The target is a bacterial Phage-Barnase-EndoU-ColicinE5/D-RelE like nuclease 3 domain-containing protein: MENKWIFETVDYKGTPVVLSRDTWHTKAGNDKEGTHPEIRDYLEDVKTTVEAPDLVSRSTRDERSCIFYKLRIGRGVFAGKHLVVVVKYVKETTGLKGYVSTMYISRNVYSKGVQLWPEKKIQTK

Our starting point is a minibinder of 67 residues in three helices: MELDDEDRAEFESALDNLFLRMYYQRRGRDFAEIERQARRIFRRYGREEGLSLFLRRYREAVRREEE

The site is built around the target's strand residues T102, Y104, I105 and S106. Nearby loops supply S59, T60, H36, F78 and Y110, along with many positive charges, including R61, K81, R107 and K112. The binder lays its first helix across this surface, presenting several acidic side chains, while its second helix meets the target loop from D31 to T35.

Every structure and outcome here is computed, and none is measured. We compare each mutant with the working design, the best one so far. Substitutions always refer to the binder.

## Mutant 1

We begin with S13T/A14Y/R44Q, which underperforms the starting design by a wide margin in silico. Originally, binder S13 rests against target Y104, binder A14 grazes target T35 and H36, and binder R44 lies against target T35. The mutant cannot be placed reliably on the target, so we have no new contacts to read, and no single substitution can take the blame.

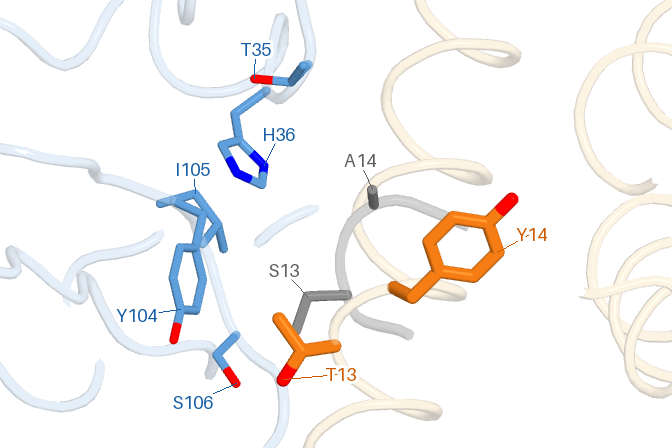
S13T and A14Y beside target T35, H36 and Y104, with old side chains in gray, new ones in orange and target residues in blue. These views use one predicted model apiece and draw its polar contacts as dashes; some don't hold up in repeat predictions, and the text doesn't count them.

## Mutant 2

A14L, on its own, also underperforms heavily in silico. Alanine only brushes target T35 and H36, yet leucine leaves the binder without a dependable placement. The likely explanation is that the helix passes too close to this loop to accommodate a large side chain.

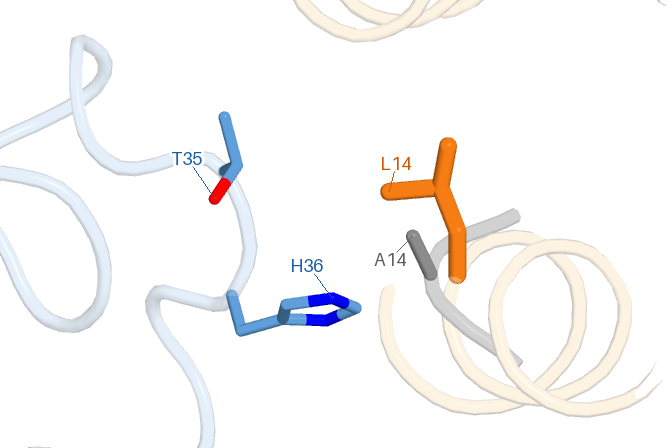
A14L next to target T35 and H36.

## Mutant 3

Next comes E6K/D16E, and in silico it underperforms severely. Binder E6 normally hydrogen-bonds to target S59 and T60 beside R61, while binder D16 forms salt bridges with target K81 and R107. The mutant's position is uncertain. Lysine near target R61 is plausibly repulsive, although the longer acid at position 16 may also contribute.

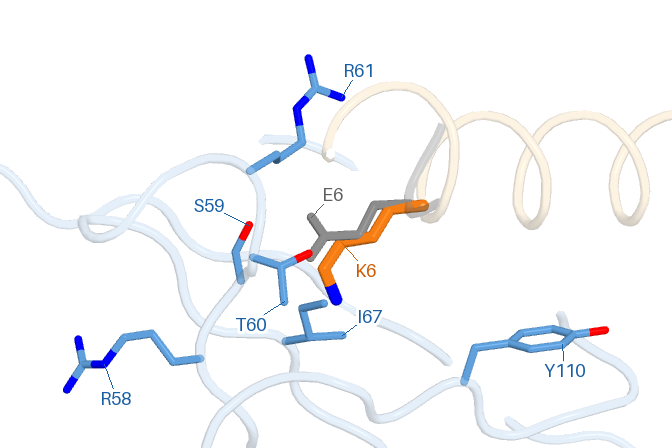
E6K, overlaid on the earlier design's pose, near target S59, T60, R61 and I67.

## Mutant 4

With A9G, the binder underperforms in silico. Alanine makes only glancing contact with target Y104, and the glycine version yields no trustworthy complex. Glycine removes that small contact surface and tends to loosen helices, and either effect could matter.

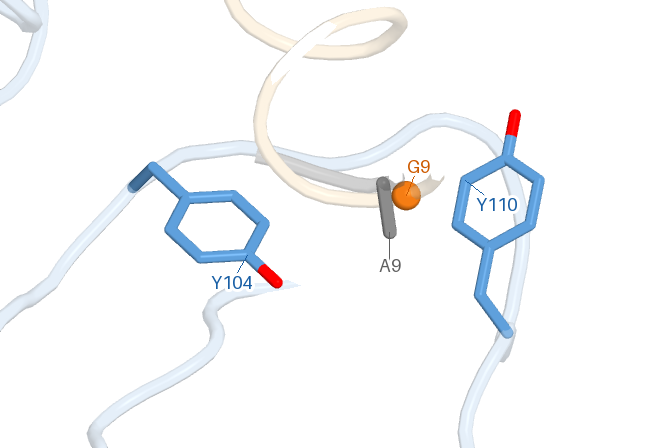
A9G beside target Y104 and Y110.

## Mutant 5

At the same position, A9F outperforms the starting design in silico. Where alanine hardly reaches target Y104, phenylalanine nestles among target Y104, S106, N108, V109 and Y110. Binder D5 and E6 also gain contacts with target Y110, though binder E10 loses its salt bridge to target K27. The ring appears to fill space that alanine leaves empty, and we carry A9F forward.

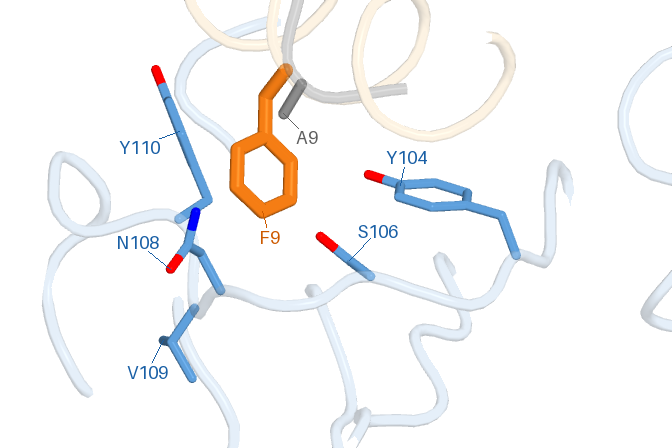
A9F among target Y104, S106, N108, V109 and Y110.

## Mutant 6

R36L/R40N/I41V performs about level with the working design in silico. Leucine lies closer against target K32 than the old arginine, and valine gives up a faint contact with target T35. Asparagine keeps the hydrogen bond to the backbone of target K32 but sheds the surrounding packing. This edge of the interface seems tolerant, unless gains and losses cancel. We keep none of these.

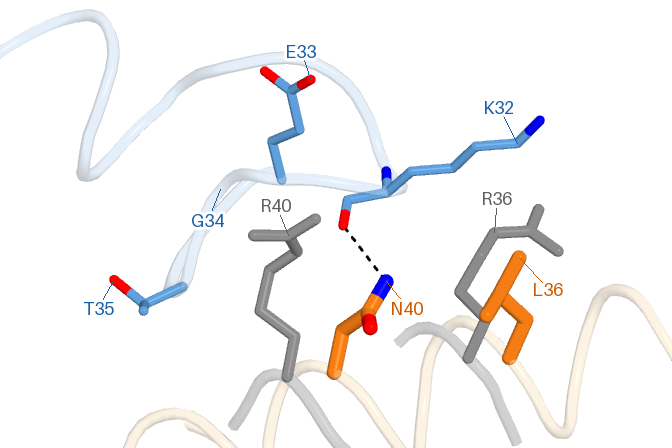
R40N and R36L along the target loop from K32 to T35.

## Mutant 7

For E6G/Q25H, the result is a large underperformance in silico. Glycine loses the glutamate's hydrogen bonds to target S59 and T60, its salt bridge to target R61 and its contact with target Y110. Histidine gives up only a marginal touch on target V77. That imbalance points to position 6, without isolating it.

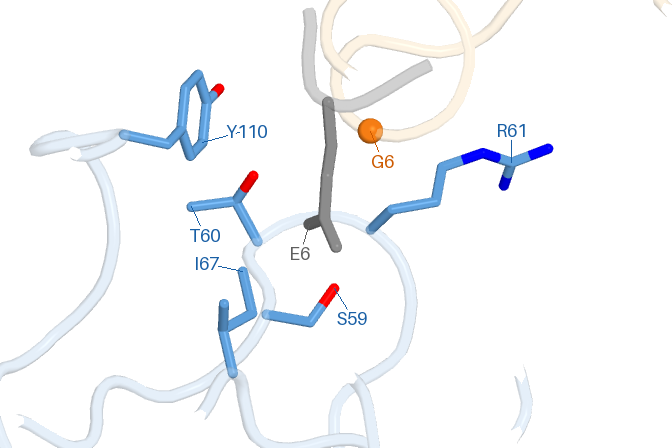
E6G facing target S59, T60, R61 and Y110.

## Mutant 8

D7E/L20D outperforms the working design in silico. The longer acid at position 7 keeps its salt bridge to target R61 and now also lies against it. Position 20 trades packing with target F78 and K81 for salt bridges to target K81 and R107. Both changes plausibly suit this positive surface, and we cannot divide the credit. Both join A9F in the working design.

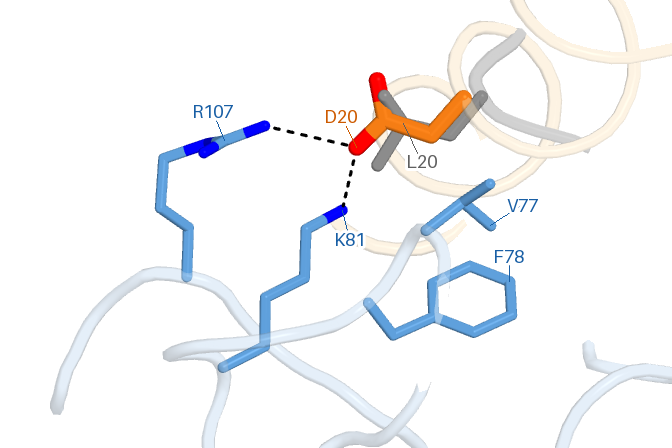
L20D near target V77, F78, K81 and R107.

## Mutant 9

Now take S13F/E33Q, which underperforms sharply in silico. Binder S13 fits against target Y104 and S106 and hydrogen-bonds to the latter, whereas binder E33 only skims target D31. No reliable arrangement emerges for the mutant. Crowding by a ring in the serine's snug position is a reasonable suspicion.

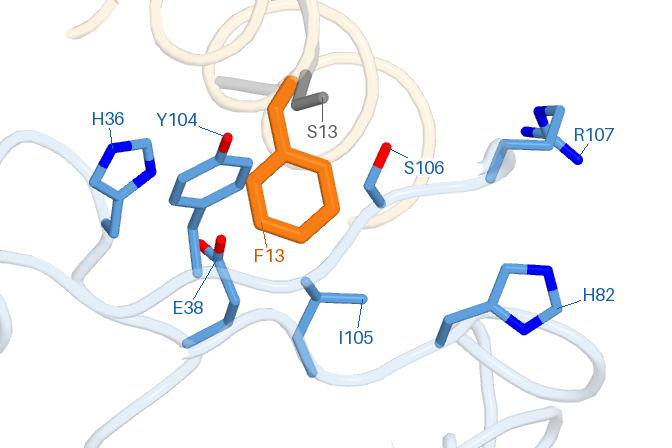
S13F, overlaid on the earlier design's pose, among target H36, Y104, I105 and S106.

## Mutant 10

The single substitution E6S greatly underperforms in silico. Glutamate hydrogen-bonds to target S59 and T60 and to the backbone of that loop, while serine manages only a faint touch on target Y104. Here position 6 is isolated. Being polar is apparently not enough, and the loop seems to need glutamate's reach, its charge or both.

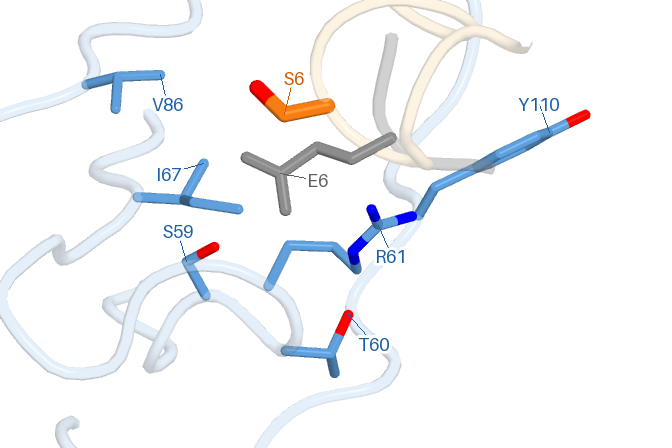
E6S with target S59, T60, R61, I67 and Y110.

## Mutant 11

In silico, F9H/R36M underperforms the working design. Histidine stays against target Y104 and Y110 and makes hydrogen bonds to target Y104, S106 and the N108 backbone, but its packing is less extensive. Binder E6 also loses backbone hydrogen bonds with target R61 and Y110. Position 36 has no lasting contact before or after, so position 9 is the likelier cause. New hydrogen bonds need not repay the cost of taking polar groups out of water.

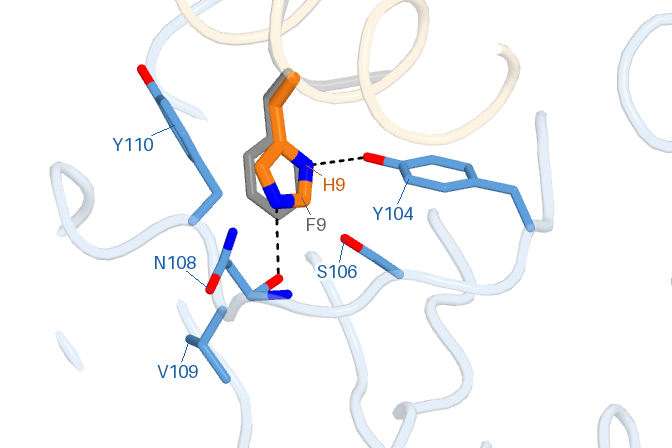
F9H among target Y104, S106, N108 and Y110.

## Mutant 12

E7D/F9Q roughly matches the working design in silico and is not adopted. Aspartate retains the salt bridge to target R61 without the extra packing. Glutamine contacts target Y104 and Y110, only part of the patch that phenylalanine covers. An aromatic ring therefore seems optional, at least in this pairing. The contacts do not explain why this mutant fares better than the one with histidine.

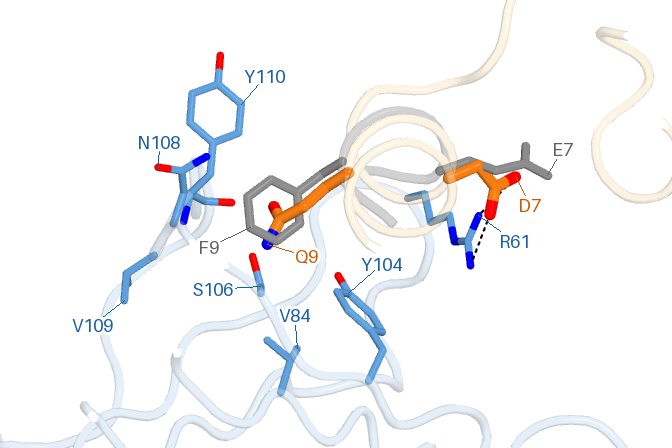
F9Q and E7D with target R61, Y104 and Y110.

## Mutant 13

The pair D5N/R36L underperforms in silico. Asparagine still lies against target Y110 and K112, but it cannot form the aspartate's salt bridge with that lysine. Position 36 holds no steady contact either way, so the lost charge is the more probable explanation.

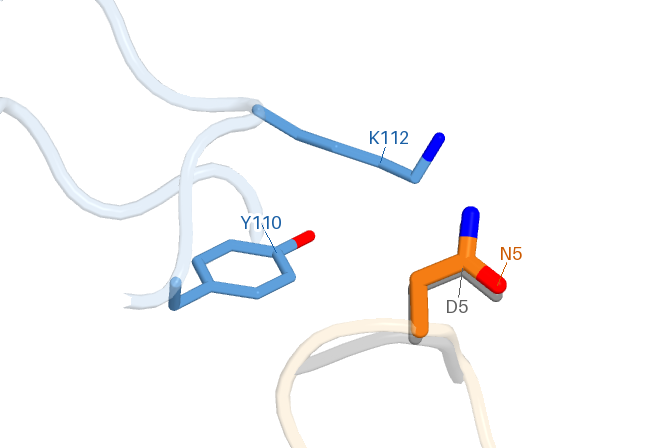
D5N beside target Y110 and K112.

## Mutant 14

F11M/R39L/S52A, one substitution in each helix, outperforms the working design in silico. None of these positions engages the target consistently, before or after. Binder E10 regains packing against target T102, but the contacts offer little further explanation. An effect on the binder's own fold is possible, since leucine and alanine favor helices. We carry all three forward.

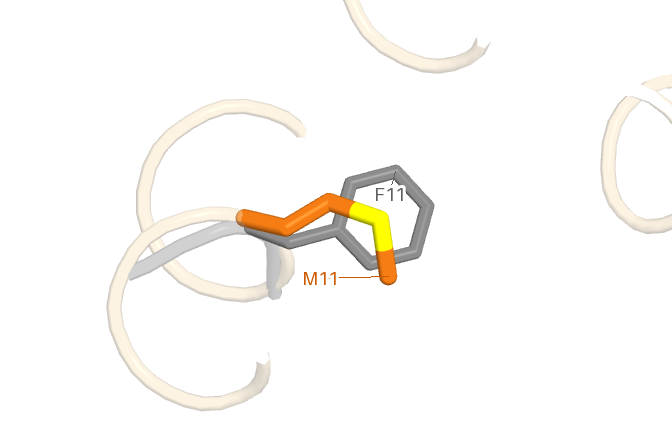
F11M, with no target residue close enough to be drawn.

## Mutant 15

Moving to R59L, we find that it underperforms in silico. Neither arginine nor leucine at this third-helix position maintains contact with the target, so the interface gives us no reason for the result.

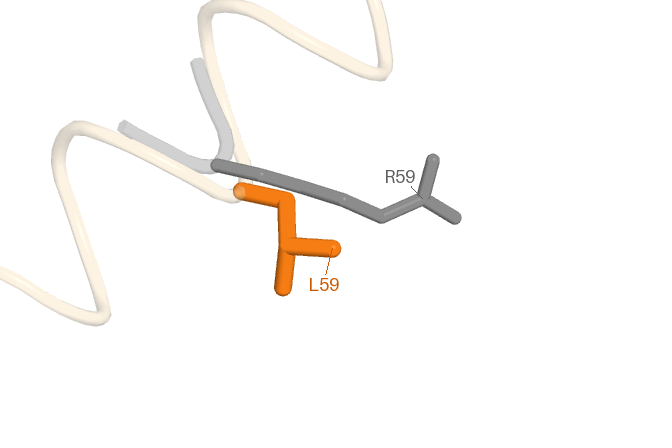
R59L, with no target residue near enough to show.

## Mutant 16

Next door, Y58V likewise underperforms in silico. Neither side chain engages the target, but elsewhere binder N17 loses packing with target I105, and binder Y45 replaces binder R44 against target T35. Shrinking a large residue may shift how the helices sit together.

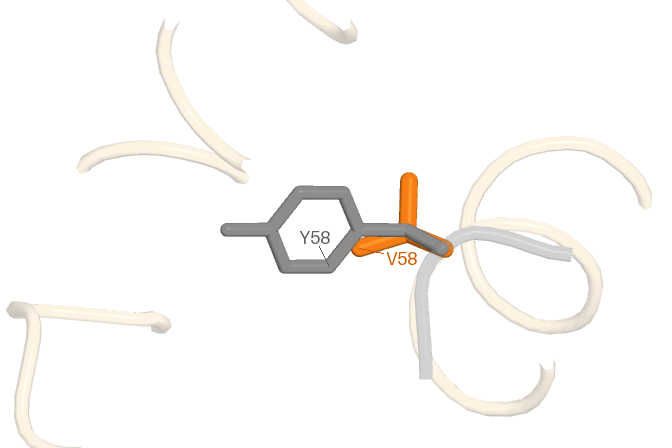
Y58V, with no target residue within drawing distance.

## Mutant 17

E65L makes no appreciable difference in silico. This position, near the end of the third helix, has no persistent target contact with either side chain. The working design stays as it is.

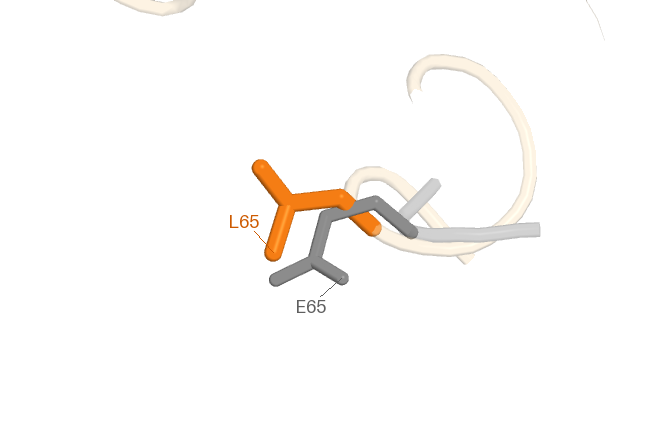
E65L, shown without target residues because none is close.

## Mutant 18

With F19R/Y23L/I34L, the binder underperforms by a long way in silico. None of the original residues holds onto the target, but the new arginine sits near target R107, another positive charge. Binder E10 also loses its salt bridge to target K27, and binder R21 its contact with target P37. Repulsion, disturbed packing within the binder, or both could be responsible.

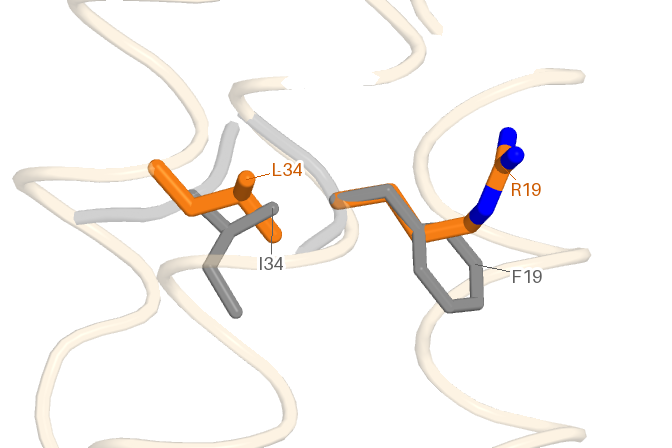
F19R and I34L, with no target residue close enough to appear.

## The final design

The best design overall is mutant 14, which carries D7E/A9F/F11M/L20D/R39L/S52A relative to the start. It far outperforms the starting design in silico, and its interface is predicted with confidence.

Here is its sequence: MELDDEERFEMESALDNLFDRMYYQRRGRDFAEIERQALRIFRRYGREEGLALFLRRYREAVRREEE

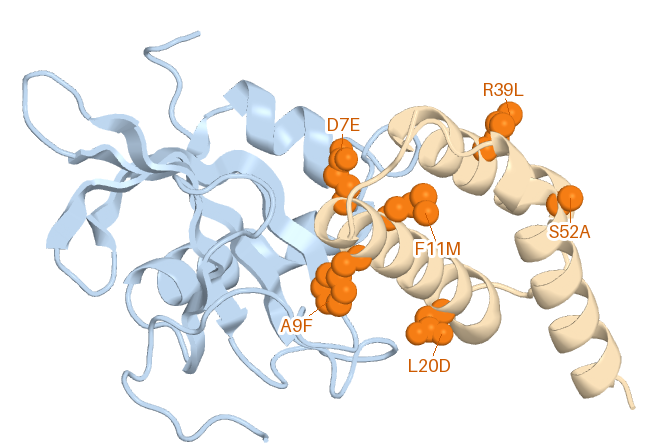
The whole final complex, with the target in pale blue, the binder in pale orange and side chains that differ from the start as orange spheres.

So what does this target want? The predictions favor a helix whose acidic face meets the target's positive charges. Binder D4 and E7 pair with target R61, binder D5 with target K112, binder E10 with target K27, and binder D16 and D20 with target K81 and R107. The best-supported acid is binder E6, which reaches into the target's S59 to R61 loop. Binder N17 and R21 add polar contacts with target E38, although no mutant tests them.

At binder position 9, the predictions favor a side chain large enough to span target Y104 and Y110. Phenylalanine improves on alanine, and a mutant with glutamine keeps pace, though one with histidine does not. Positions 13 and 14 appear best left small, as serine and alanine, with the more direct evidence at 14.

The predictions argue against shortening E6 or reversing its charge, glycine at 9 and bulk at 14. Less certainly, they disfavor neutralizing D5 or placing a positive charge near target R107. They also favor keeping binder Y58 and R59 and adopting M11, L39 and A52 as a group, so a residue away from the interface should not be assumed free to change.